# Reading the interface between a nanobody and a DUF3024 protein

A tryptophan on one of the target's loops, lying against the nanobody's first binding loop, is the landmark of this site. The target is a DUF3024 domain-containing protein from Spirochaetae bacterium HGW-Spirochaetae-6, and the binder is a 126-residue nanobody (VHH) with the binding loops CDR1, CDR2 and CDR3.

Target sequence: MPFNDIEKFKYEKIADKFLEKRRPPIHIRNKLDISYKIIDTSIEIYEIRPSWRDEKEILETPVAKAKFIKKTKTWKIYWQRADLKWHKYDPNPEVQLLDDFFKIVDEDKNCCFWG

Starting nanobody: QVQLVESGGGLVQAGDSLRLSCAASGRTDSIYSMAWFRQAPGKEREFVAAIGWLGGSTYYADSVRGRFTISKDNAKNTVNLRMNSLKSEDTAIYYCAARVRFNGYDLRRPEGFDYWGQGTQVTVSS

Structure prediction before any mutation:
């Protein structure tokens, strides 16, 4: 049930455009970076930082997830809460286009994704 | 542990501007986010603005958007709140707050902040 190569390429282009906008300057990236992973039919955004307790340990902190729903051809949106589980993003739980997911995460109107 | 000291409060007239400053000391390399909250007499403490300490993302309450600007100076370990077009409704004690880890609260929630300053009074008379 993973994305085929055509789908994956399409979604990677959209995600790469988001990264180009949101990634910090190159000289800061050793302290703060962002990335994404495509896992099955989901796209997950991560924040990458060295641990403040042990700078040799690199932490990948989940920020947001979009899960494609084949039946409706829509994307469900999740964020990670203090219990370290994915929770429905109630302000905008579902969008039609992947571009809309990245716009919501970039704008972060409810102060949930970036700090 | 992080220590926060606010400054810049005072008495002003409606329409005036003020600039608040928050100086952080101690384990400032651990700071994740900084924010300003305020508390008017008889009201709950409410969110004003927040900034990501490294990433620099800024957030504002709707009541202050377009009038207030949060900024930071990582070299000086300070966060500032420039307040323009002040209204009597902005009268409150303003608190600086810091959080030192991701904790799954949105930045508007005071529960997500680990360290607090003592506050600085802003009074706007009409």
């Amino acid at each position: 049930m993973p994305f085929n190569d055509i789908e994956k390429f399409k979604y990677e282009k959209i995600a790469d455009k988001f990264l180009e906008k949101r990634r910090p300057p190159i000289h800061i990236r050793n302290k703060l970076d962002i990335s994404y992973k495509i896992i099955d039919t989901s796209i997950e955004i991560y924040e990458i930082r060295p641990s403040w307790r042990d700078e040799k340990e690199i932490l990948e902190t989940p920020v947001a997830k979009a899960k494609f729903i084949k039946k409706t051809k829509t994307w469900k949106i999740y964020w990670q809460r203090a219990d370290l589980k994915w929770h429905k993003y109630d302000p905008n739980p579902e969008v039609q286009l992947l571009d809309d997911f990245f716009k919501i995460v970039d704008e972060d109107k409810n102060c949930c994704f970036w700090g | 542990q992080v220590q926060l000291v606010e400054s810049g409060g005072g008495l002003v007239q409606a329409g005036d501007s003020l600039r608040l400053s928050c100086a952080a000391s101690g384990r400032t390399d651990s700071i994740y986010s900084m924010a300003w909250f305020r508390q008017a007499p008889g009201k709950e403490r409410e969110f004003v603005a927040a900034i990501g300490w490294l990433g620099g993302s800024t957030y504002y309450a709707d009541s202050v958007r377009g009038r207030f600007t949060i900024s930071k100076d990582n070299a000086k370990n300070t966060v500032n709140l420039r307040m323009n077009s002040l209204k009597s409704e902005d009268t409150a004690i303003y608190y600086c707050a810091a959080r030192v880890r991701f904790n799954g609260y949105d930045l508007r929630r005071p529960e997500g902040f680990d360290y607090w300053g003592q506050g600085t009074q802003v009074t706007v008379s009409s």

Residues are numbered sequentially along each chain, not by an antibody scheme. Every structure here is predicted, and every effect comes from comparing computed interfaces, not from measurement.

At the start, CDR1 rests R27 and S30 on the landmark, target W52, while its Y32 reaches target E47, R49 and G115. CDR2 sets L54 against target K31 and L32, S57 by target R22, and Y59 on the target's C-terminal loop, D108 to G115. CDR3 places F102 on target T61 and Q80, and lays its residues 106 to 108 along that same terminal loop.

Each trial alters the template, meaning the best design so far. A change is carried forward only if the variant outranks the template.

## Small residues at the edge of contact

Trial 1. With S33R, predicted binding suffers. Binder S33, in CDR1, only grazes target G115, and the arginine variant cannot be placed on the target with confidence. A long, charged side chain may not fit here, but without a reliable pose any such reason is an inference from the old contacts.

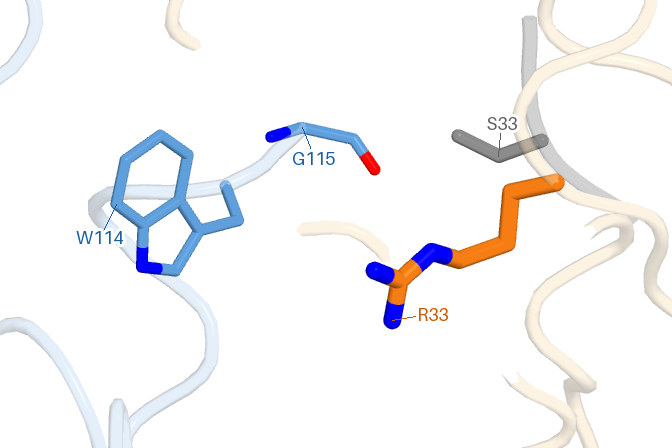
S33R beside target W114 and G115, with the old side chain gray, the new one orange and target residues blue. Each close-up shows one of several predicted models, with close polar atoms joined by dashes; some don't hold up in repeat predictions, and the text doesn't count them.

Trial 2. G104M likely makes the nanobody a far looser binder than the template. Binder G104, in CDR3, skims target W79, Q80, R81 and A82, and the variant has no dependable pose. Glycine, lacking a side chain, may permit a close approach that methionine obstructs.

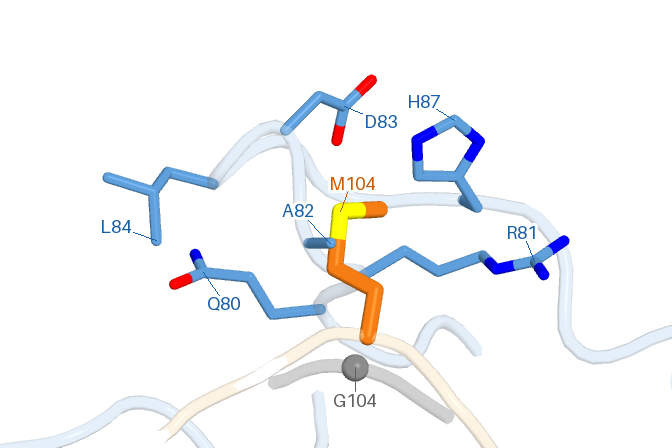
G104M, laid onto the template's pose, near target Q80 to L84 and H87.

Trial 3. Set against the template, the G55L variant is inferior in modelled binding. Binder G55, in CDR2, brushes target L32. Pairing leucine with leucine sounds attractive, yet no convincing complex emerges. Perhaps space is short, or the loop needs a backbone shape that glycine adopts more easily.

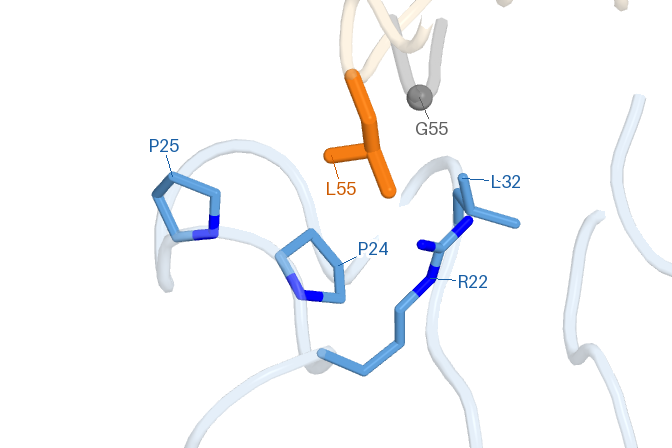
G55L among target R22, P24, P25 and L32.

## CDR3 along the target's loops

Trial 4. Computed binding with D106H worsens sharply. Binder D106 lies against target C111 and C112, whereas the histidine's position is uncertain. The aspartate has no salt bridge to the target to lose, so its compact size or a role in shaping CDR3 may be what matters.

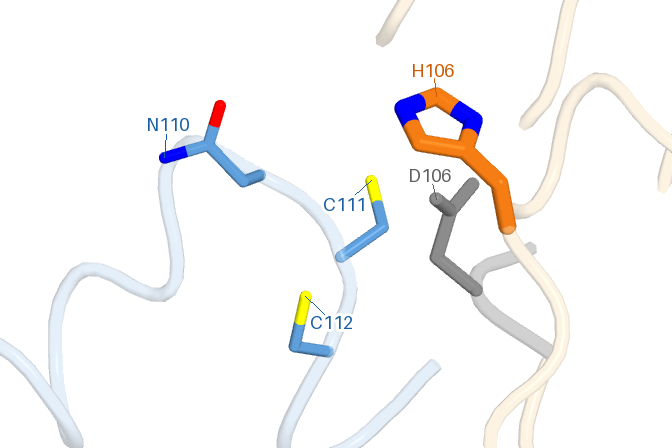
D106H next to target N110, C111 and C112.

Trial 5. Built from the template, the G104D variant is predicted to be much the weaker binder. The glycine's light contact with target W79 to A82 again gives way to an unreliable pose. Since hydrophobic methionine and charged aspartate both fare badly, the likely problem is the loss of glycine itself.

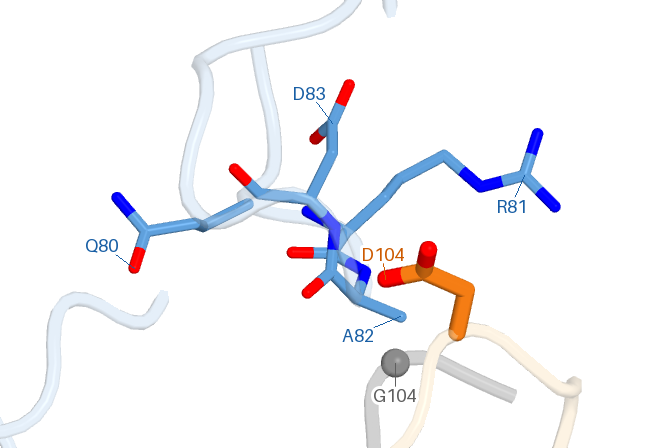
G104D, superimposed on the template's pose, with target Q80, R81, A82 and D83.

Trial 6. After R108L, the nanobody is expected to show a large loss in affinity. Binder R108 hydrogen-bonds to the backbone of target N110 and leans on target N110 and C111. The variant's contacts are unresolved, but a leucine side chain cannot donate that hydrogen bond, which may contribute to the loss.

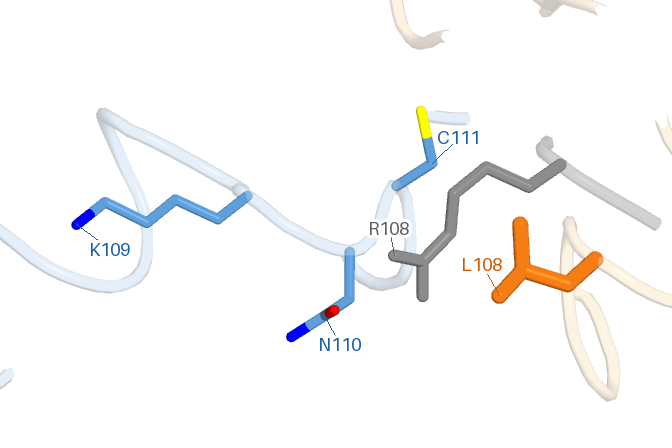
R108L alongside target K109, N110 and C111.

Trial 7. With L107Y, modelled binding suffers badly. Binder L107 and target C111 share a backbone-to-backbone hydrogen bond, and the variant finds no trustworthy placement. Tyrosine has the same backbone groups, so that bond alone does not explain the result. Its bulky ring might push the backbone out of alignment.

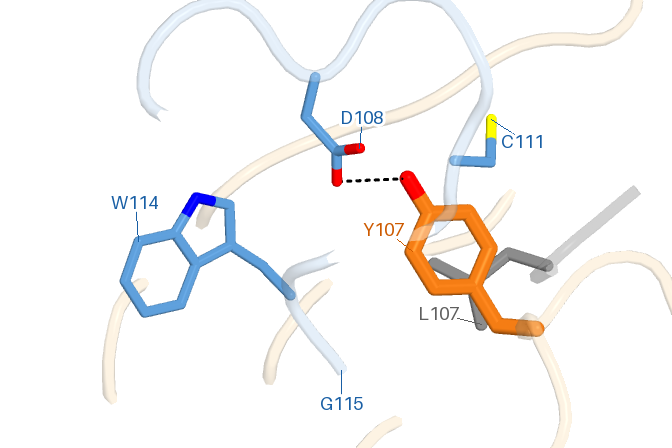
L107Y with target D108, C111, W114 and G115.

## Around the target's C terminus and A82

Trial 8. Y32F/R99L likely leaves the nanobody binding far more loosely than the template. Binder Y32 hydrogen-bonds to target E47 and rests on target R49 and G115, while binder R99 just reaches target W114 and G115. The variant, which cannot be confidently positioned, lacks both a hydroxyl and a positive charge. Neither change can be singled out.

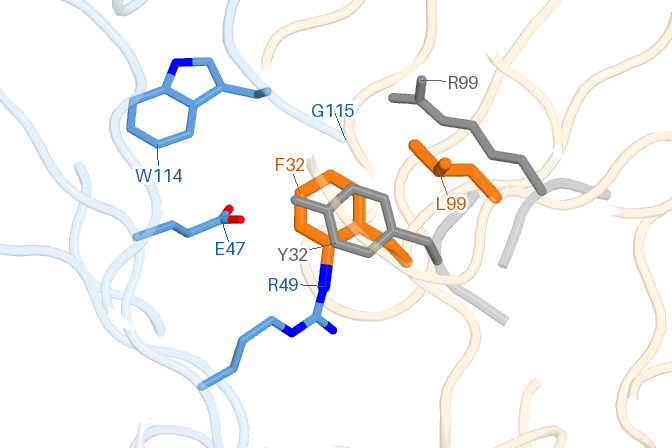
Y32F/R99L with target E47, R49, W114 and G115.

Trial 9. Compared with the template, the G52T/N103I variant is far inferior in predicted binding. Binder G52 has only glancing contact with target G115, as binder N103 does with target A82, and the new arrangement is unclear. Both replacements branch next to the backbone and could restrict their loops, but this trial cannot separate them.

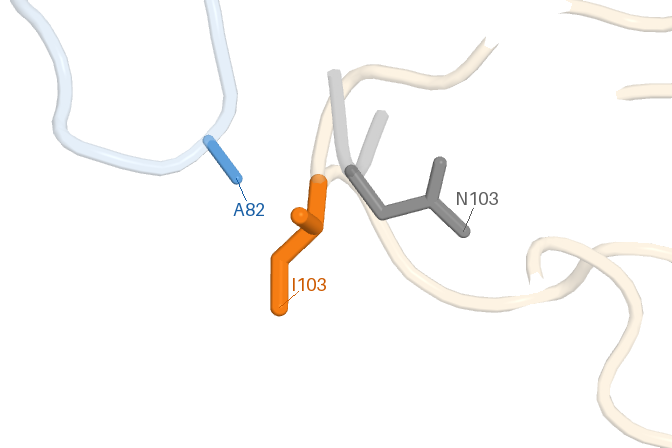
N103I from the G52T/N103I variant, laid onto the template's pose, near target A82.

Trial 10. Binding with L107F is predicted to worsen greatly. No firm pose shows whether the binder's backbone bond to target C111 survives. Phenylalanine lacks tyrosine's hydroxyl and also fares poorly, which suggests that an aromatic ring is a poor substitute for leucine's smaller, branched shape.

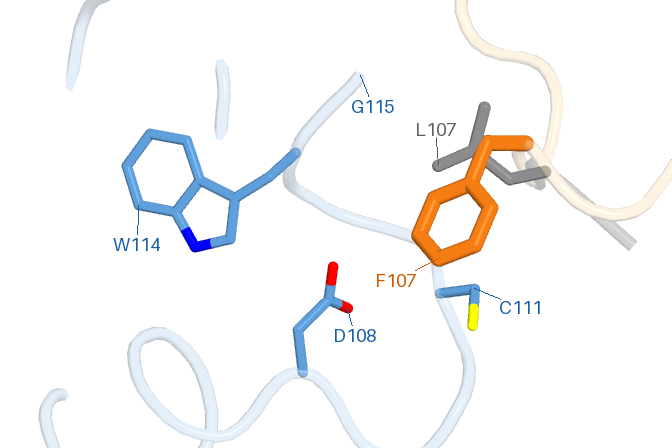
L107F near target D108, C111, W114 and G115.

Trial 11. Made from the template, the Y32L/Y59F variant is computed to be the weaker binder. Binder Y59 sits against target D108 and C111, and hydrogen-bonds to target D108 and the backbone of target W114. Phenylalanine keeps that ring without its polar group, while leucine at binder position 32 gives up both ring and hydroxyl. The pose is uncertain, and either change could be responsible.

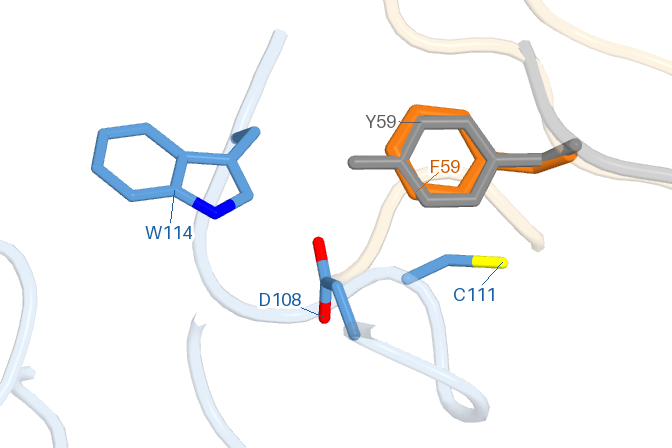
Y59F from the Y32L/Y59F variant, with target D108, C111 and W114.

Trial 12. After N103I alone, a large drop in affinity is expected. Binder N103 merely brushes target A82, and the variant yields no reliable complex, so the contacts do not explain the size of the effect. This change is enough to produce a loss like that in trial 9, leaving the effect of G52T unknown.

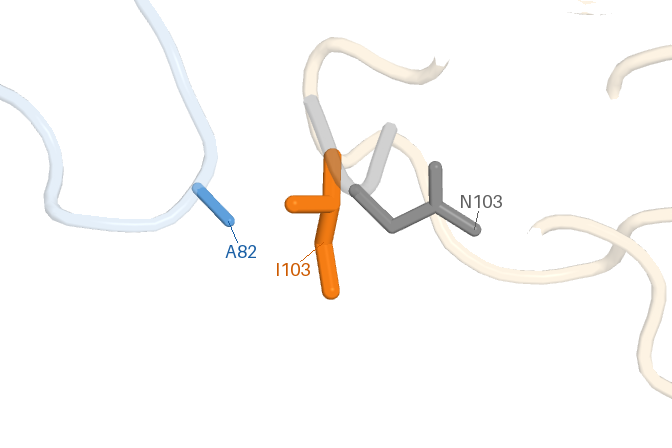
N103I alone, superimposed on the template's pose, beside target A82.

Trial 13. As for Y32N, predicted binding suffers. Asparagine can form hydrogen bonds, but is probably too short to cover target R49 and G115 or reach target E47 as the tyrosine does. Its own contacts cannot be established. Polarity alone seems insufficient at this binder position.

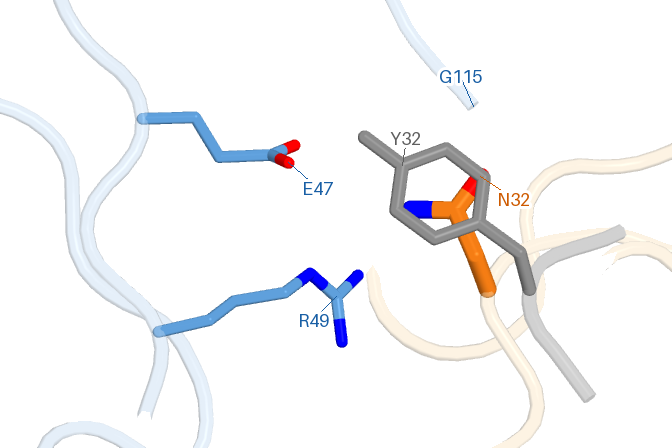
Y32N among target E47, R49 and G115.

Trial 14. R108S likely gives a much looser binder than the template, which is still the starting design. The arginine's contacts with target N110 and C111 have no dependable counterpart in the variant. Leucine offers bulk and serine offers polarity, but this position appears to need length and hydrogen bonding together.

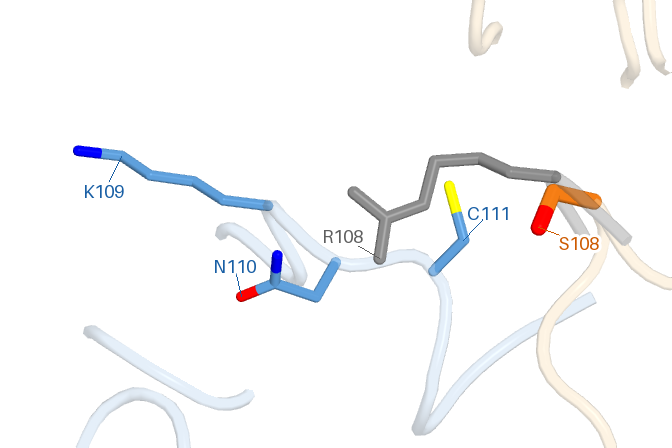
R108S next to target K109, N110 and C111.

## CDR3 and the target's W52 loop

Trial 15. Set against the template, the R101E variant is superior in predicted binding. Binder R101 has no persistent contact with the target, whereas E101 hydrogen-bonds to target W52 and forms a salt bridge with target R53. Reversing the charge plausibly turns an idle residue near a positive side chain into a complementary partner. R101E joins the template.

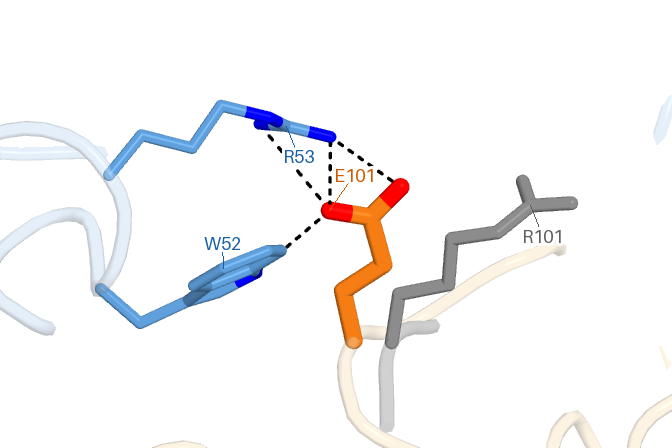
R101E beside target W52 and R53.

## CDR2 and CDR1 at the terminal loop

Trial 16. Modelled binding with Y59H improves. Like the tyrosine, binder H59 rests on target D108 and C111 and hydrogen-bonds to the backbone of target W114, but the hydrogen bond to target D108 is gone. Elsewhere, binder D29 no longer sits close to the like-charged target E55, and binder D106 loses contact with target C111.

The smaller polar ring may fit better, or reduced repulsion may help; the contacts do not settle which. The template now carries Y59H/R101E.

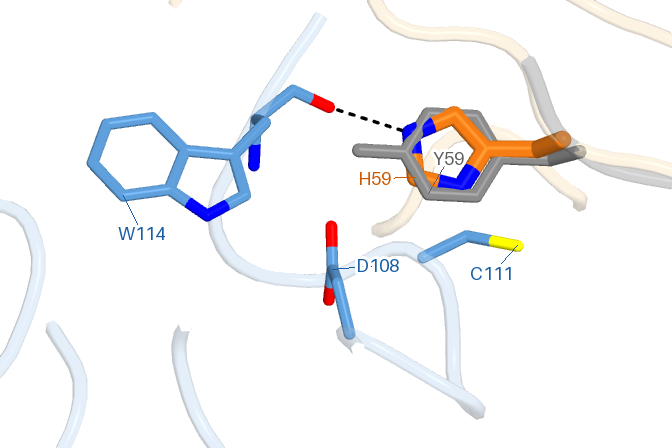
Y59H with target D108, C111 and W114.

Trial 17. Built from this template, the S33A/S57N variant is predicted to be the stronger binder. In the template, binder S33 now hydrogen-bonds to the backbone of target G115, whereas A33 makes no lasting contact. Binder N57 retains the serine's hydrogen bond to target R22, settles against target W114 and bonds to the backbone of target G115.

The effects spread. Binder Y32 gains a hydrogen bond to the backbone of target G115 while losing its bond and packing with target E47. Binder E101 gains a bond to the backbone of target W52, and binder S30 loses contact with that tryptophan. Asparagine's amide, which can both donate and accept hydrogen bonds, plausibly helps link target R22 and the terminal loop, but neither change is tested alone. Both enter the template.

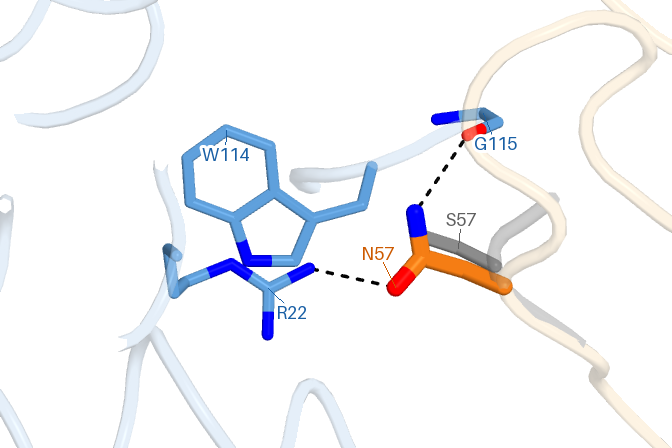
S57N from the S33A/S57N variant, with target R22, W114 and G115.

Trial 18. After H59D, the nanobody is expected to lose much of the template's affinity. The histidine's contacts with target D108, C111 and W114 give way to an uncertain pose. Aspartate removes the ring and its hydrogen-bond donor, and would bring negative charge near target D108. Any of these could contribute, and the template keeps H59.

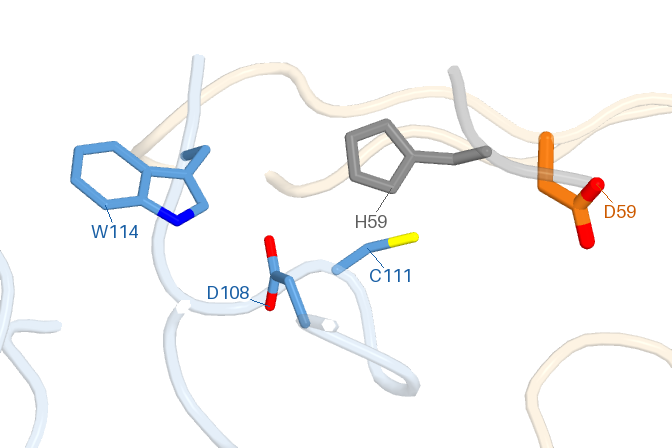
H59D near target D108, C111 and W114.

## The interface as a whole

The best design comes from trial 17 and carries S33A/S57N/Y59H/R101E. It ranks far above the starting nanobody, and its interface is predicted with confidence.

Final nanobody: QVQLVESGGGLVQAGDSLRLSCAASGRTDSIYAMAWFRQAPGKEREFVAAIGWLGGNTHYADSVRGRFTISKDNAKNTVNLRMNSLKSEDTAIYYCAARVEFNGYDLRRPEGFDYWGQGTQVTVSS

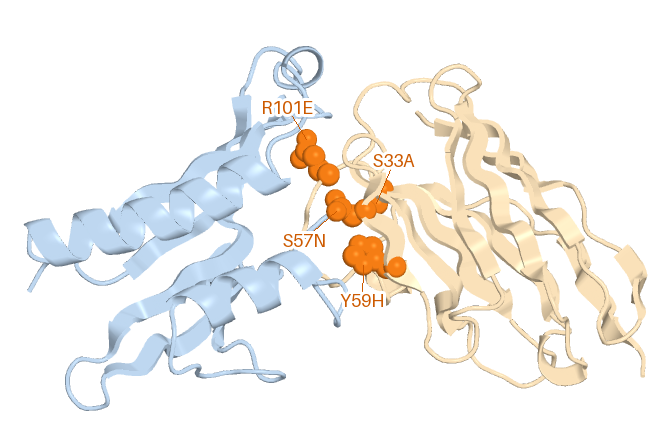
The whole final complex, with the target pale blue, the binder pale orange and the side chains that differ from the start as orange spheres.

The predictions favor a binder that holds the target's C-terminal loop by its backbone. Binder R108 bonds to target N110, binder L107 to target C111, binder H59 to target W114, and binder Y32 and N57 to target G115. In CDR3, the favored side chains are compact aspartate at 106, aliphatic leucine at 107 and long, hydrogen-bonding arginine at 108. In the other binder loops, they are a small polar ring at 59, tyrosine at 32, and an amide at 57 together with alanine at 33.

Around target W52, the favored design gathers binder R27, V100 and E101. Glutamate is preferred to arginine at 101, although its salt bridge with target R53 is not among the final contacts. Binder D29 pairs with target K31, while binder L54 covers target K31 and L32, binder F102 meets target T61 and binder Y105 meets target A82. These supporting positions are untested, as is binder R109, which remains near the like-charged target R81.

The predictions disfavor aromatic rings at binder position 107, histidine at 106, leucine or serine at 108, aspartate at 59, asparagine at 32 and arginine at 33. They also warn against mistaking light contact for spare room: binder G55, N103 and G104 hardly meet the target in the starting design, yet each is favored over every replacement tried.